# An antibody Fv against phosphoribosyl-ATP diphosphatase

The starting design was an antibody Fv that sat across the helices and a connecting loop of phosphoribosyl-ATP diphosphatase from Flavobacteriia. Structures and binding changes alike were predicted by computer, not measured in the lab.

Target sequence: MSKKFPFLKKLEHQMEEAKLNDSEYKRIRKKYRSGAAQIAKKMGEEAVEMVIASGEESDEDFLEESADVLYYYLLALHNRGFSLRDVLLILKNRHKDA

Starting design: VH: QVQLQESGPGLVKPSETLSLTCTVSGFSVSSAFNHWVRQAPGKGLEWLGVILISGSTSYNTPFTSRLTISVDTSKNQFSLKLSSVTAADTAVYYCARSAYDEIDHWGQGTLVTVSS VL: EIVLTQSPDFQSVTPKEKVTITCRASQSDLIEIHWYQQKPDQSPKLLIKHTDELESGIPSRFSGSGSGTDFTLTINSLEAEDAATYYCQQRMFFTWTFGQGTKLEIK

Predicted starting complex, target first:
């Protein structure tokens, strides 16, 4: 699984390192310092943009907003000490063949 | 630098409550998962429970009726209360922290003896 | 509930030899294994995180590998200071679990 999506693993590693190490990944650390409320606000804003893009926007616009939703979604998980793995386990438990 | 230090009585009588405090520095107690782990003499590590970043607790099944973990953010401390102790609760008690799965910092440990 | 079973419980080993310790998880549910070293009268010390990532400050003779239910800790040229008890650990949601430990002694 990790070899199919190597950048996703890299992105989560960077989010983990930014949470643990003050000297790494300054852009991500700044987002953590802004707090849980700001991260949630950004995720909500990007979700609305994705919904708008799914209507009559180009496929490119839709993918850009989808990427922003994924980014802030992962950041919100990591801010609470969880990762995509935790979510995938929930989904796997809902589906016997997952 | 991240540090954790256990404090509390080293001797507790049977049927009483074991009470320990962990004082942390170098991080906010509310920004990490905070654990209690114990080790009976000559035995392996036994995870007791955790207080999560959200403030919720999760306890190892044998301890759910006797264990309370709490946090005091104003003192940057978290604590353990284990009620109705017996000689089987004699152990070295560690406080520890994790941001994720791995427990990356441990206190030095404190021996608690339950003596009848 | 995930149970971690280590093998062997005890091993007497010769310096400079390669040592392998195993950890088996009772379920194959996206398990990641973390390894700890504990010397007598000391606190545990994190060696390996996320199955194969060496913790900062840990000698490169230590390595981890595995997937699914089967995981290993390898010490590639044992030194006398490596005499200790080793634990594997995992987290599933809100529960942390340790293996029973593997004690290494130097002969």
């Amino acid at each position: 699984m990790s070899k199919k999506f190597p950048f996703l693993k890299k992105l989560e590693h960077q989010m983990e390192e930014a949470k643990l190490n003050d000297s790494e990944y300054k852009r991500i650390r700044k987002k953590y310092r802004s707090g849980a409320a700001q991260i949630a606000k950004k995720m909500g804003e990007e979700a609305v943009e994705m919904v708008i893009a799914s209507g009559e926007e180009s496929d490119e616009d839709f993918l850009e907003e989808s990427a922003d939703v994924l980014y802030y979604y992962l950041l919100a998980l990591h801010n609470r000490g969880f990762s995509l793995r935790d979510v995938l386990l929930i989904l796997k438990n809902r589906h016997k063949d997952a | 630098q991240v540090q954790l230090q256990e404090s509390g009585p080293g001797l507790v009588k049977p049927s009483e409550t074991l009470s320990l405090t962990c004082t942390v520095s170098g991080f906010s107690v509310s920004s990490a998962f905070n654990h209690w782990v114990r080790q009976a003499p000559g035995k392996g590590l036994e995870w007791l429970g955790v207080i999560l970043i959200s403030g919720s607790t999760s306890y190892n099944t044998p301890f759910t009726s006797r264990l309370t973990i709490s946090v005091d953010t104003s003192k940057n401390q978290f604590s353990l209360k284990l009620s109705s102790v017996t000689a089987a609760d004699t152990a070295v008690y560690y406080c520890a922290r994790s941001a994720y799965d791995e427990i990356d910092h441990w206190g030095q440990g404190t021996l608690v003896t339950v003596s009848s | 509930e995930i149970v971690l079973t280590q093998s062997p419980d005890f091993q007497s080993v010769t310096p400079k030899e390669k040592v392998t310790i195993t950890c088996r998880a009772s379920q194959s549910d996206l398990i990641e294994i973390h390894w700890y070293q504990q010397k007598p009268d000391q606190s545990p010390k994190l060696l390996i995180k996320h199955t194969d990532e060496l913790e900062s400050g840990i000698p490169s003779r230590f390595s981890g590998s595995g997937s699914g239910t089967d995981f290993t800790l390898t010490i590639n040229s044992l030194e006398a200071e490596d005499a200790a008890t080793y634990y594997c650990q995992q987290r599933m949601f809100f529960t942390w679990t340790f293996g029973q430990g593997t004690k290494l002694e130097i002969k």

Antibody residues are labelled heavy or light and numbered sequentially along each chain. The heavy chain covered the target's turn from His78 to Phe82 and the helix bearing Glu16, Lys19 and Leu20. Light CDR-L1 and CDR-L3 lay along the target helix from Arg85 to Lys92. Each design was made from, and compared with, the best one so far, called the working design.

## The Gly81 loop and its charged neighbours

Heavy Phe33Thr replaced a CDR-H1 ring that rested against target Gly81 and Phe82. The mutation was predicted to weaken binding severely and was dropped. No reliable placement of the antibody emerged, perhaps because threonine was too short to reach the loop.

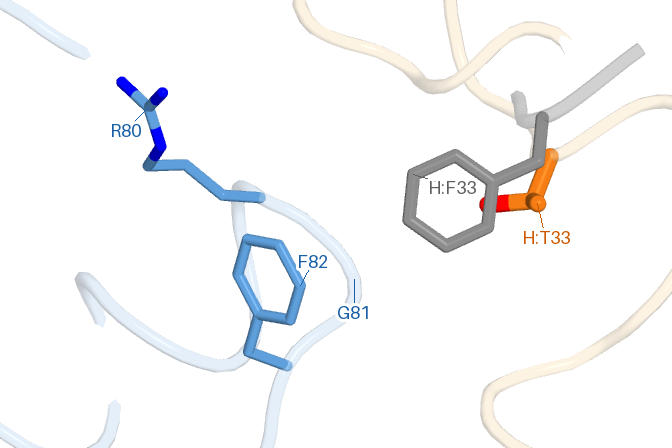
Heavy Phe33Thr beside target Arg80, Gly81 and Phe82, with the old side chain gray, the new one orange and target residues blue. Dashes in these pictures mark polar contacts in a single prediction; only those that persist from model to model count as bonds in the text.

Light Arg91Asn changed a CDR-L3 residue that formed a salt bridge with target Asp86 while lying near the positive target Arg85. By the score, this design was far inferior, and its binding position was uncertain. The salt bridge, which a short neutral amide cannot make, probably outweighed any repulsion.

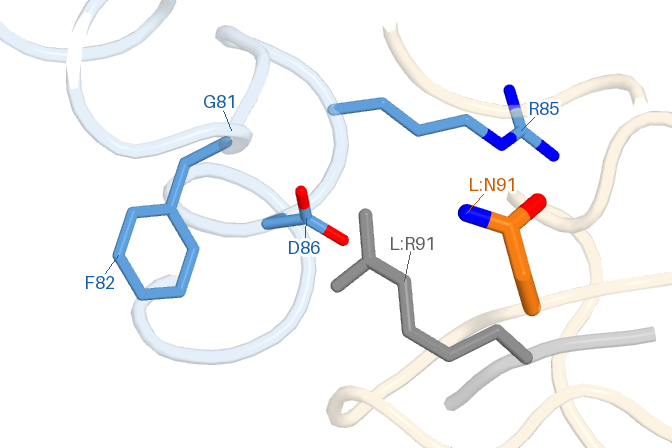
Light Arg91Asn with target Gly81, Phe82, Arg85 and Asp86.

Heavy Glu102Leu removed a CDR-H3 negative charge close to another on target Glu16. It was computed to be strongly unfavorable, so glutamate stayed. No dependable complex resulted, and the original contacts did not explain the loss.

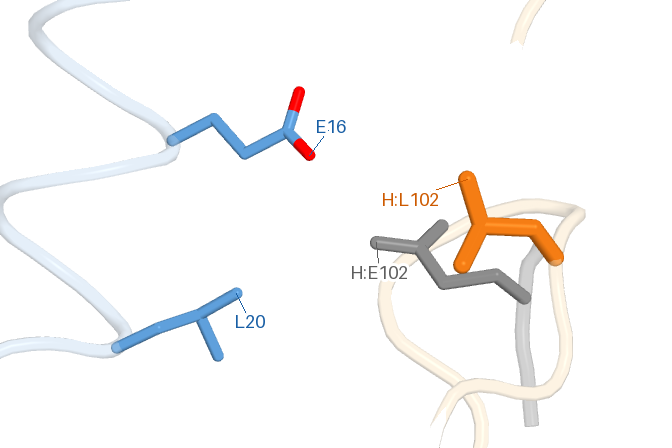
Heavy Glu102Leu near target Glu16 and Leu20.

Heavy Phe33Tyr added a hydroxyl to the ring lying against target Gly81 and Phe82. This was predicted to diminish binding sharply, and the antibody could not be placed with confidence. The rigid ring may have left the hydroxyl without room or a hydrogen-bond partner.

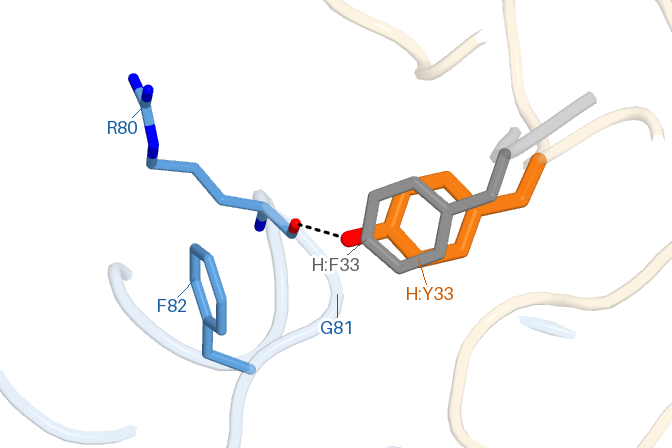
Heavy Phe33Tyr at target Arg80, Gly81 and Phe82.

## The light chain around target Leu89

Light Glu53Ile and light Met92Gln came together. The glutamate, in CDR-L2, had only grazed target His13, while the methionine, in CDR-L3, lay against target Leu89. The pair was predicted to strengthen binding and entered the working design. Light Gln92 still met target Leu89, and light Ile53 had no consistent partner. Those contacts gave no clear explanation, and neither mutation could be credited alone.

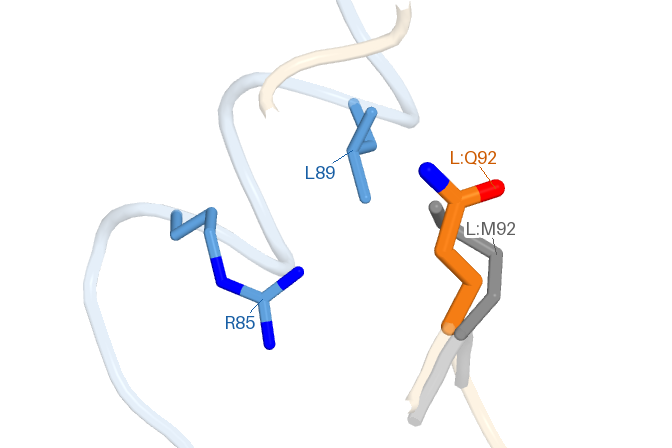
Light Met92Gln beside target Arg85 and Leu89.

Light Asp29Leu replaced the CDR-L1 carboxylate that paired with target Lys92. The result was far inferior by the score and was set aside. No trustworthy pose remained, suggesting that this lysine needed an opposite charge more than a hydrophobic neighbour.

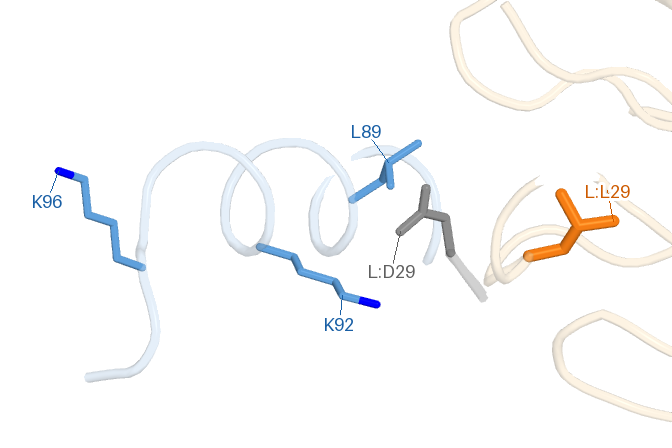
Light Asp29Leu with target Leu89, Lys92 and Lys96.

Light Phe93Leu exchanged the ring covering target Leu89 and Ile90 for a smaller aliphatic group. Predicted binding was essentially unchanged, and phenylalanine was retained. The leucine touched both residues as well as target Asp86, while light Arg91 gained contact with target Phe82. This hydrophobic patch apparently did not require an aromatic partner.

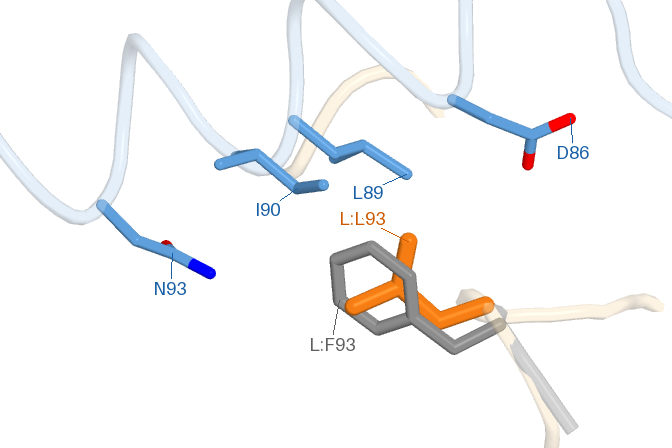
Light Phe93Leu among target Asp86, Leu89, Ile90 and Asn93.

## The heavy loops between target Leu20 and Gly81

One design combined heavy Phe33Lys, at the ring against target Gly81 and Phe82, with light Ile53Val, at a residue lacking a regular contact. It was computed to be about neutral and was not adopted. Heavy Lys33 lay against target Gly81 and hydrogen-bonded to its backbone. Light Val53 remained unengaged, and light Arg91 lost a backbone hydrogen bond with target Arg85. A long, flexible lysine might satisfy its polar tip where threonine and tyrosine could not, although it was never tested alone.

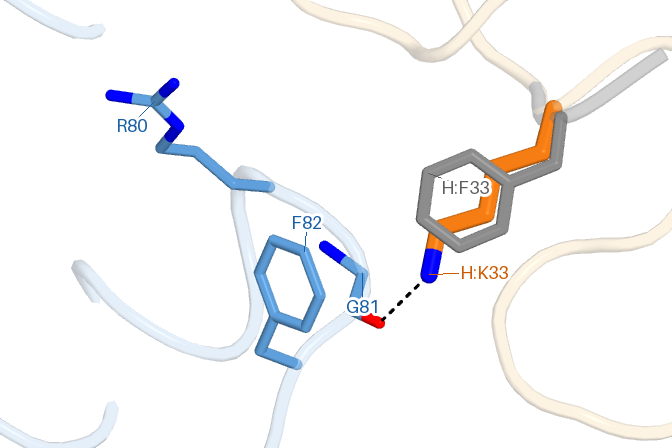
Heavy Phe33Lys beside target Arg80, Gly81 and Phe82.

Heavy Ala99Gln lengthened a CDR-H3 side chain that touched target Leu20. The design was neither superior nor inferior by the score, so alanine stayed. Glutamine met the same leucine, and its amide seemingly added nothing useful.

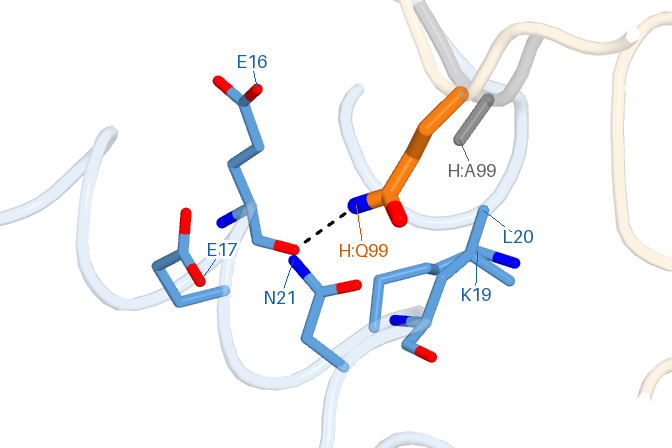
Heavy Ala99Gln with target Glu16, Glu17, Lys19 and Leu20.

Heavy Ile53Leu was paired with light Arg91Leu. The CDR-H2 isoleucine had leaned on target Arg80, and the arginine had held the salt bridge to target Asp86 and a backbone hydrogen bond with target Arg85. Together the mutations were predicted to weaken binding greatly, and both were dropped. The pose became unreliable. Loss of the salt bridge was a plausible cause, but this design could not separate the two changes.

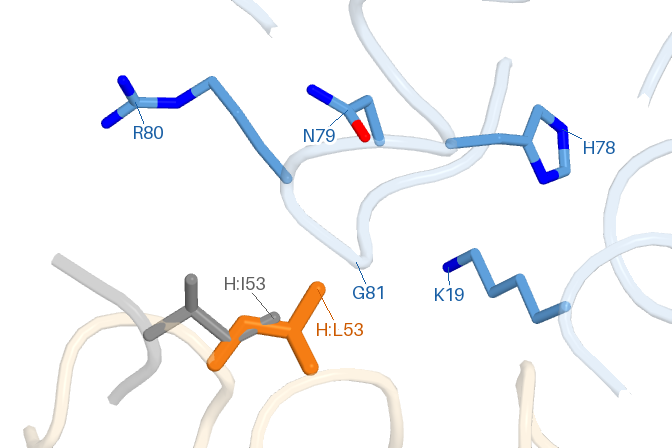
Heavy Ile53Leu near target His78, Asn79, Arg80 and Gly81.

Heavy Ala32Phe put a large ring at a CDR-H1 position with no lasting target contact. It was predicted to boost binding and joined the working design. The ring only brushed target Lys19 and Leu20. Elsewhere, light His50 settled against target Glu16, and heavy Ala99 lost contact with target Leu20. The benefit may have come from a shift in how the loops sat more than from the ring's own contacts.

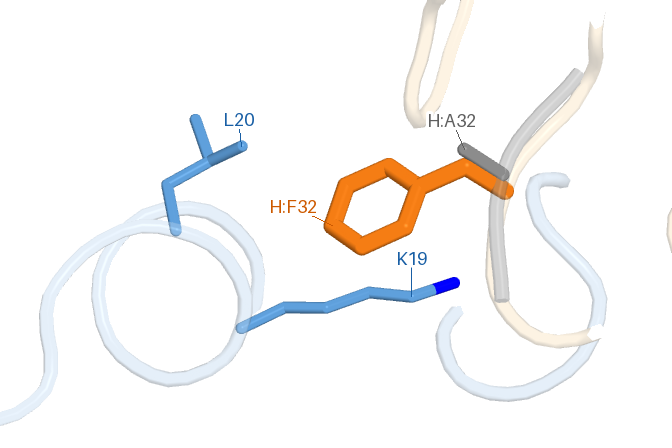
Heavy Ala32Phe beside target Lys19 and Leu20.

## The helix at target Arg85 and Asp86

Light Arg91Leu was then made alone, again removing the arginine that engaged target Asp86 and Arg85. It was computed to be highly unfavorable, with no credible placement of the antibody. Both neutral replacements had now fared badly, supporting a need for arginine's charge or reach. This mutation could account for the earlier paired loss, leaving the effect of heavy Ile53Leu unknown.

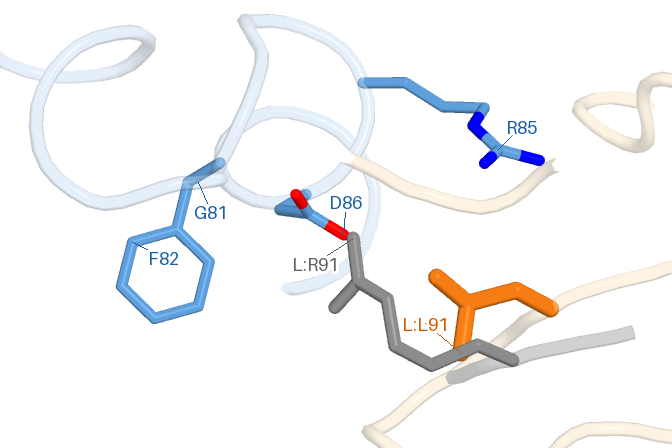
Light Arg91Leu with target Gly81, Phe82, Arg85 and Asp86.

Heavy Asp101Thr and light Phe93Trp altered, respectively, a salt bridge to target Arg85 and the ring on target Leu89 and Ile90. The combination was predicted to diminish binding and was not kept. Tryptophan preserved both hydrophobic contacts, but threonine scarcely reached the arginine. Heavy Tyr100 lost its hydrogen bond to target His78, and light Leu30 no longer rested on target Arg85. Heavy Ser31 gained a backbone hydrogen bond with target Lys19, and heavy Phe33 reached target Arg80. The missing charge, the bulkier ring or both could have been responsible.

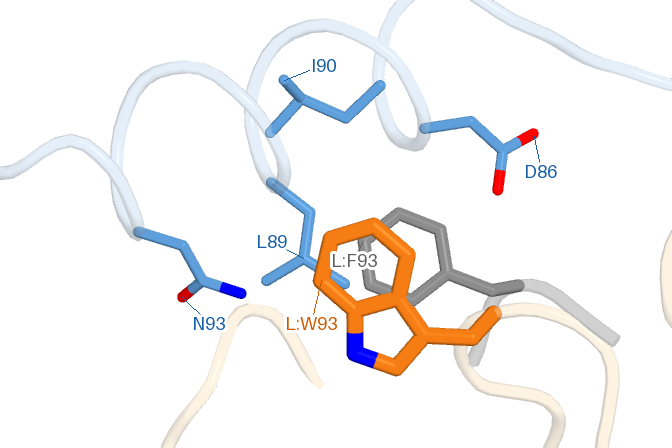
Light Phe93Trp among target Asp86, Leu89, Ile90 and Asn93.

## The helix from target Lys9 to Leu20

Heavy Tyr100Thr shrank a CDR-H3 residue that touched target Glu16, Lys19, His78, Gly81 and Phe82 and hydrogen-bonded to that histidine. Superior by the score, this became the working design. Threonine hydrogen-bonded to target Glu16 and stayed against Gly81. Heavy Ser31 formed a backbone hydrogen bond with target Lys19, heavy Ala99 regained target Leu20, and light Ile53 met target His13, while light Gln92 left target Leu89. The smaller residue probably let both chains settle closer to the Glu16 helix.

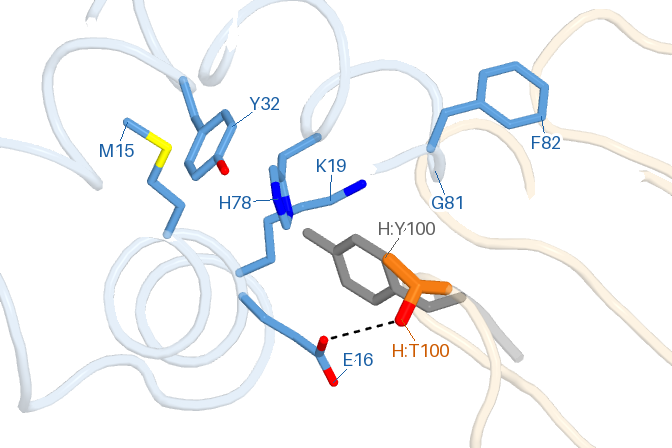
Heavy Tyr100Thr with target Glu16, Lys19, His78, Gly81 and Phe82.

Light Asp52Ser removed a CDR-L2 salt bridge to target Lys9. Predicted binding hardly moved, and aspartate remained in the working design. Serine found no stable partner, and light Glu32 lost contact with target Arg85. The bridge may have contributed little, as is common for ion pairs exposed to water.

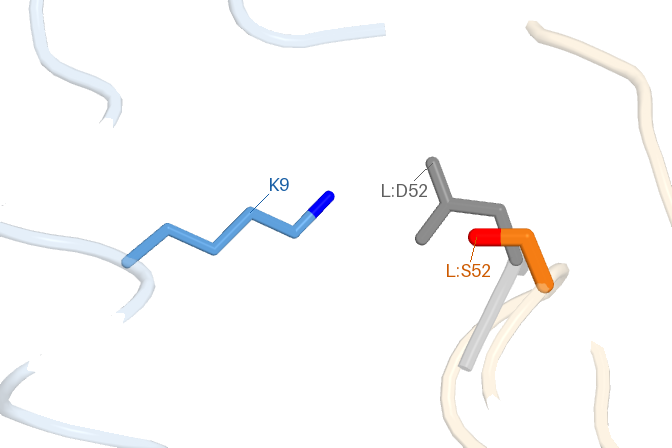
Light Asp52Ser beside target Lys9.

## The whole interface

The best design carried light Glu53Ile, light Met92Gln, heavy Ala32Phe and heavy Tyr100Thr. It was far superior to the start by the score, although its interface was predicted with only moderate confidence.

Final design: VH: QVQLQESGPGLVKPSETLSLTCTVSGFSVSSFFNHWVRQAPGKGLEWLGVILISGSTSYNTPFTSRLTISVDTSKNQFSLKLSSVTAADTAVYYCARSATDEIDHWGQGTLVTVSS VL: EIVLTQSPDFQSVTPKEKVTITCRASQSDLIEIHWYQQKPDQSPKLLIKHTDILESGIPSRFSGSGSGTDFTLTINSLEAEDAATYYCQQRQFFTWTFGQGTKLEIK

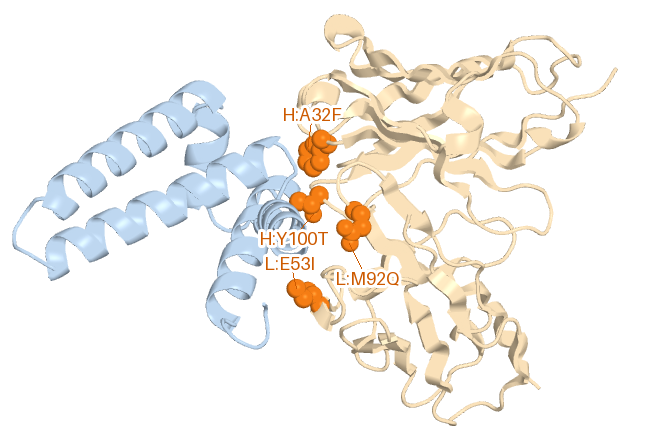
The final complex, with the target pale blue, the antibody pale orange and side chains that differ from the start as orange spheres.

The predictions favored complementary charges along the target's Arg85 helix: arginine at light 91 for target Asp86, and aspartate at light 29 for target Lys92 and, in the final model, Lys96. Between them, target Leu89 and Ile90 suited a hydrophobic residue at light 93, with phenylalanine and leucine about equal.

At the target's Gly81 loop, the predictions favored phenylalanine at heavy 33, with lysine tolerated in one paired design. Toward the Glu16 helix, they preferred a small hydrogen-bonding threonine to tyrosine at heavy 100, and phenylalanine to alanine at heavy 32. Light Ile53 and Gln92 were supported only as a pair, while heavy 99 and light 52 each accepted the alternative tried.

The changes to avoid, by these predictions, were neutral replacements at light 91 or light 29, threonine or tyrosine at heavy 33, and heavy Asp101Thr combined with light Phe93Trp. Leucine at heavy 102 was also strongly disfavored, even though it removed an apparent charge repulsion.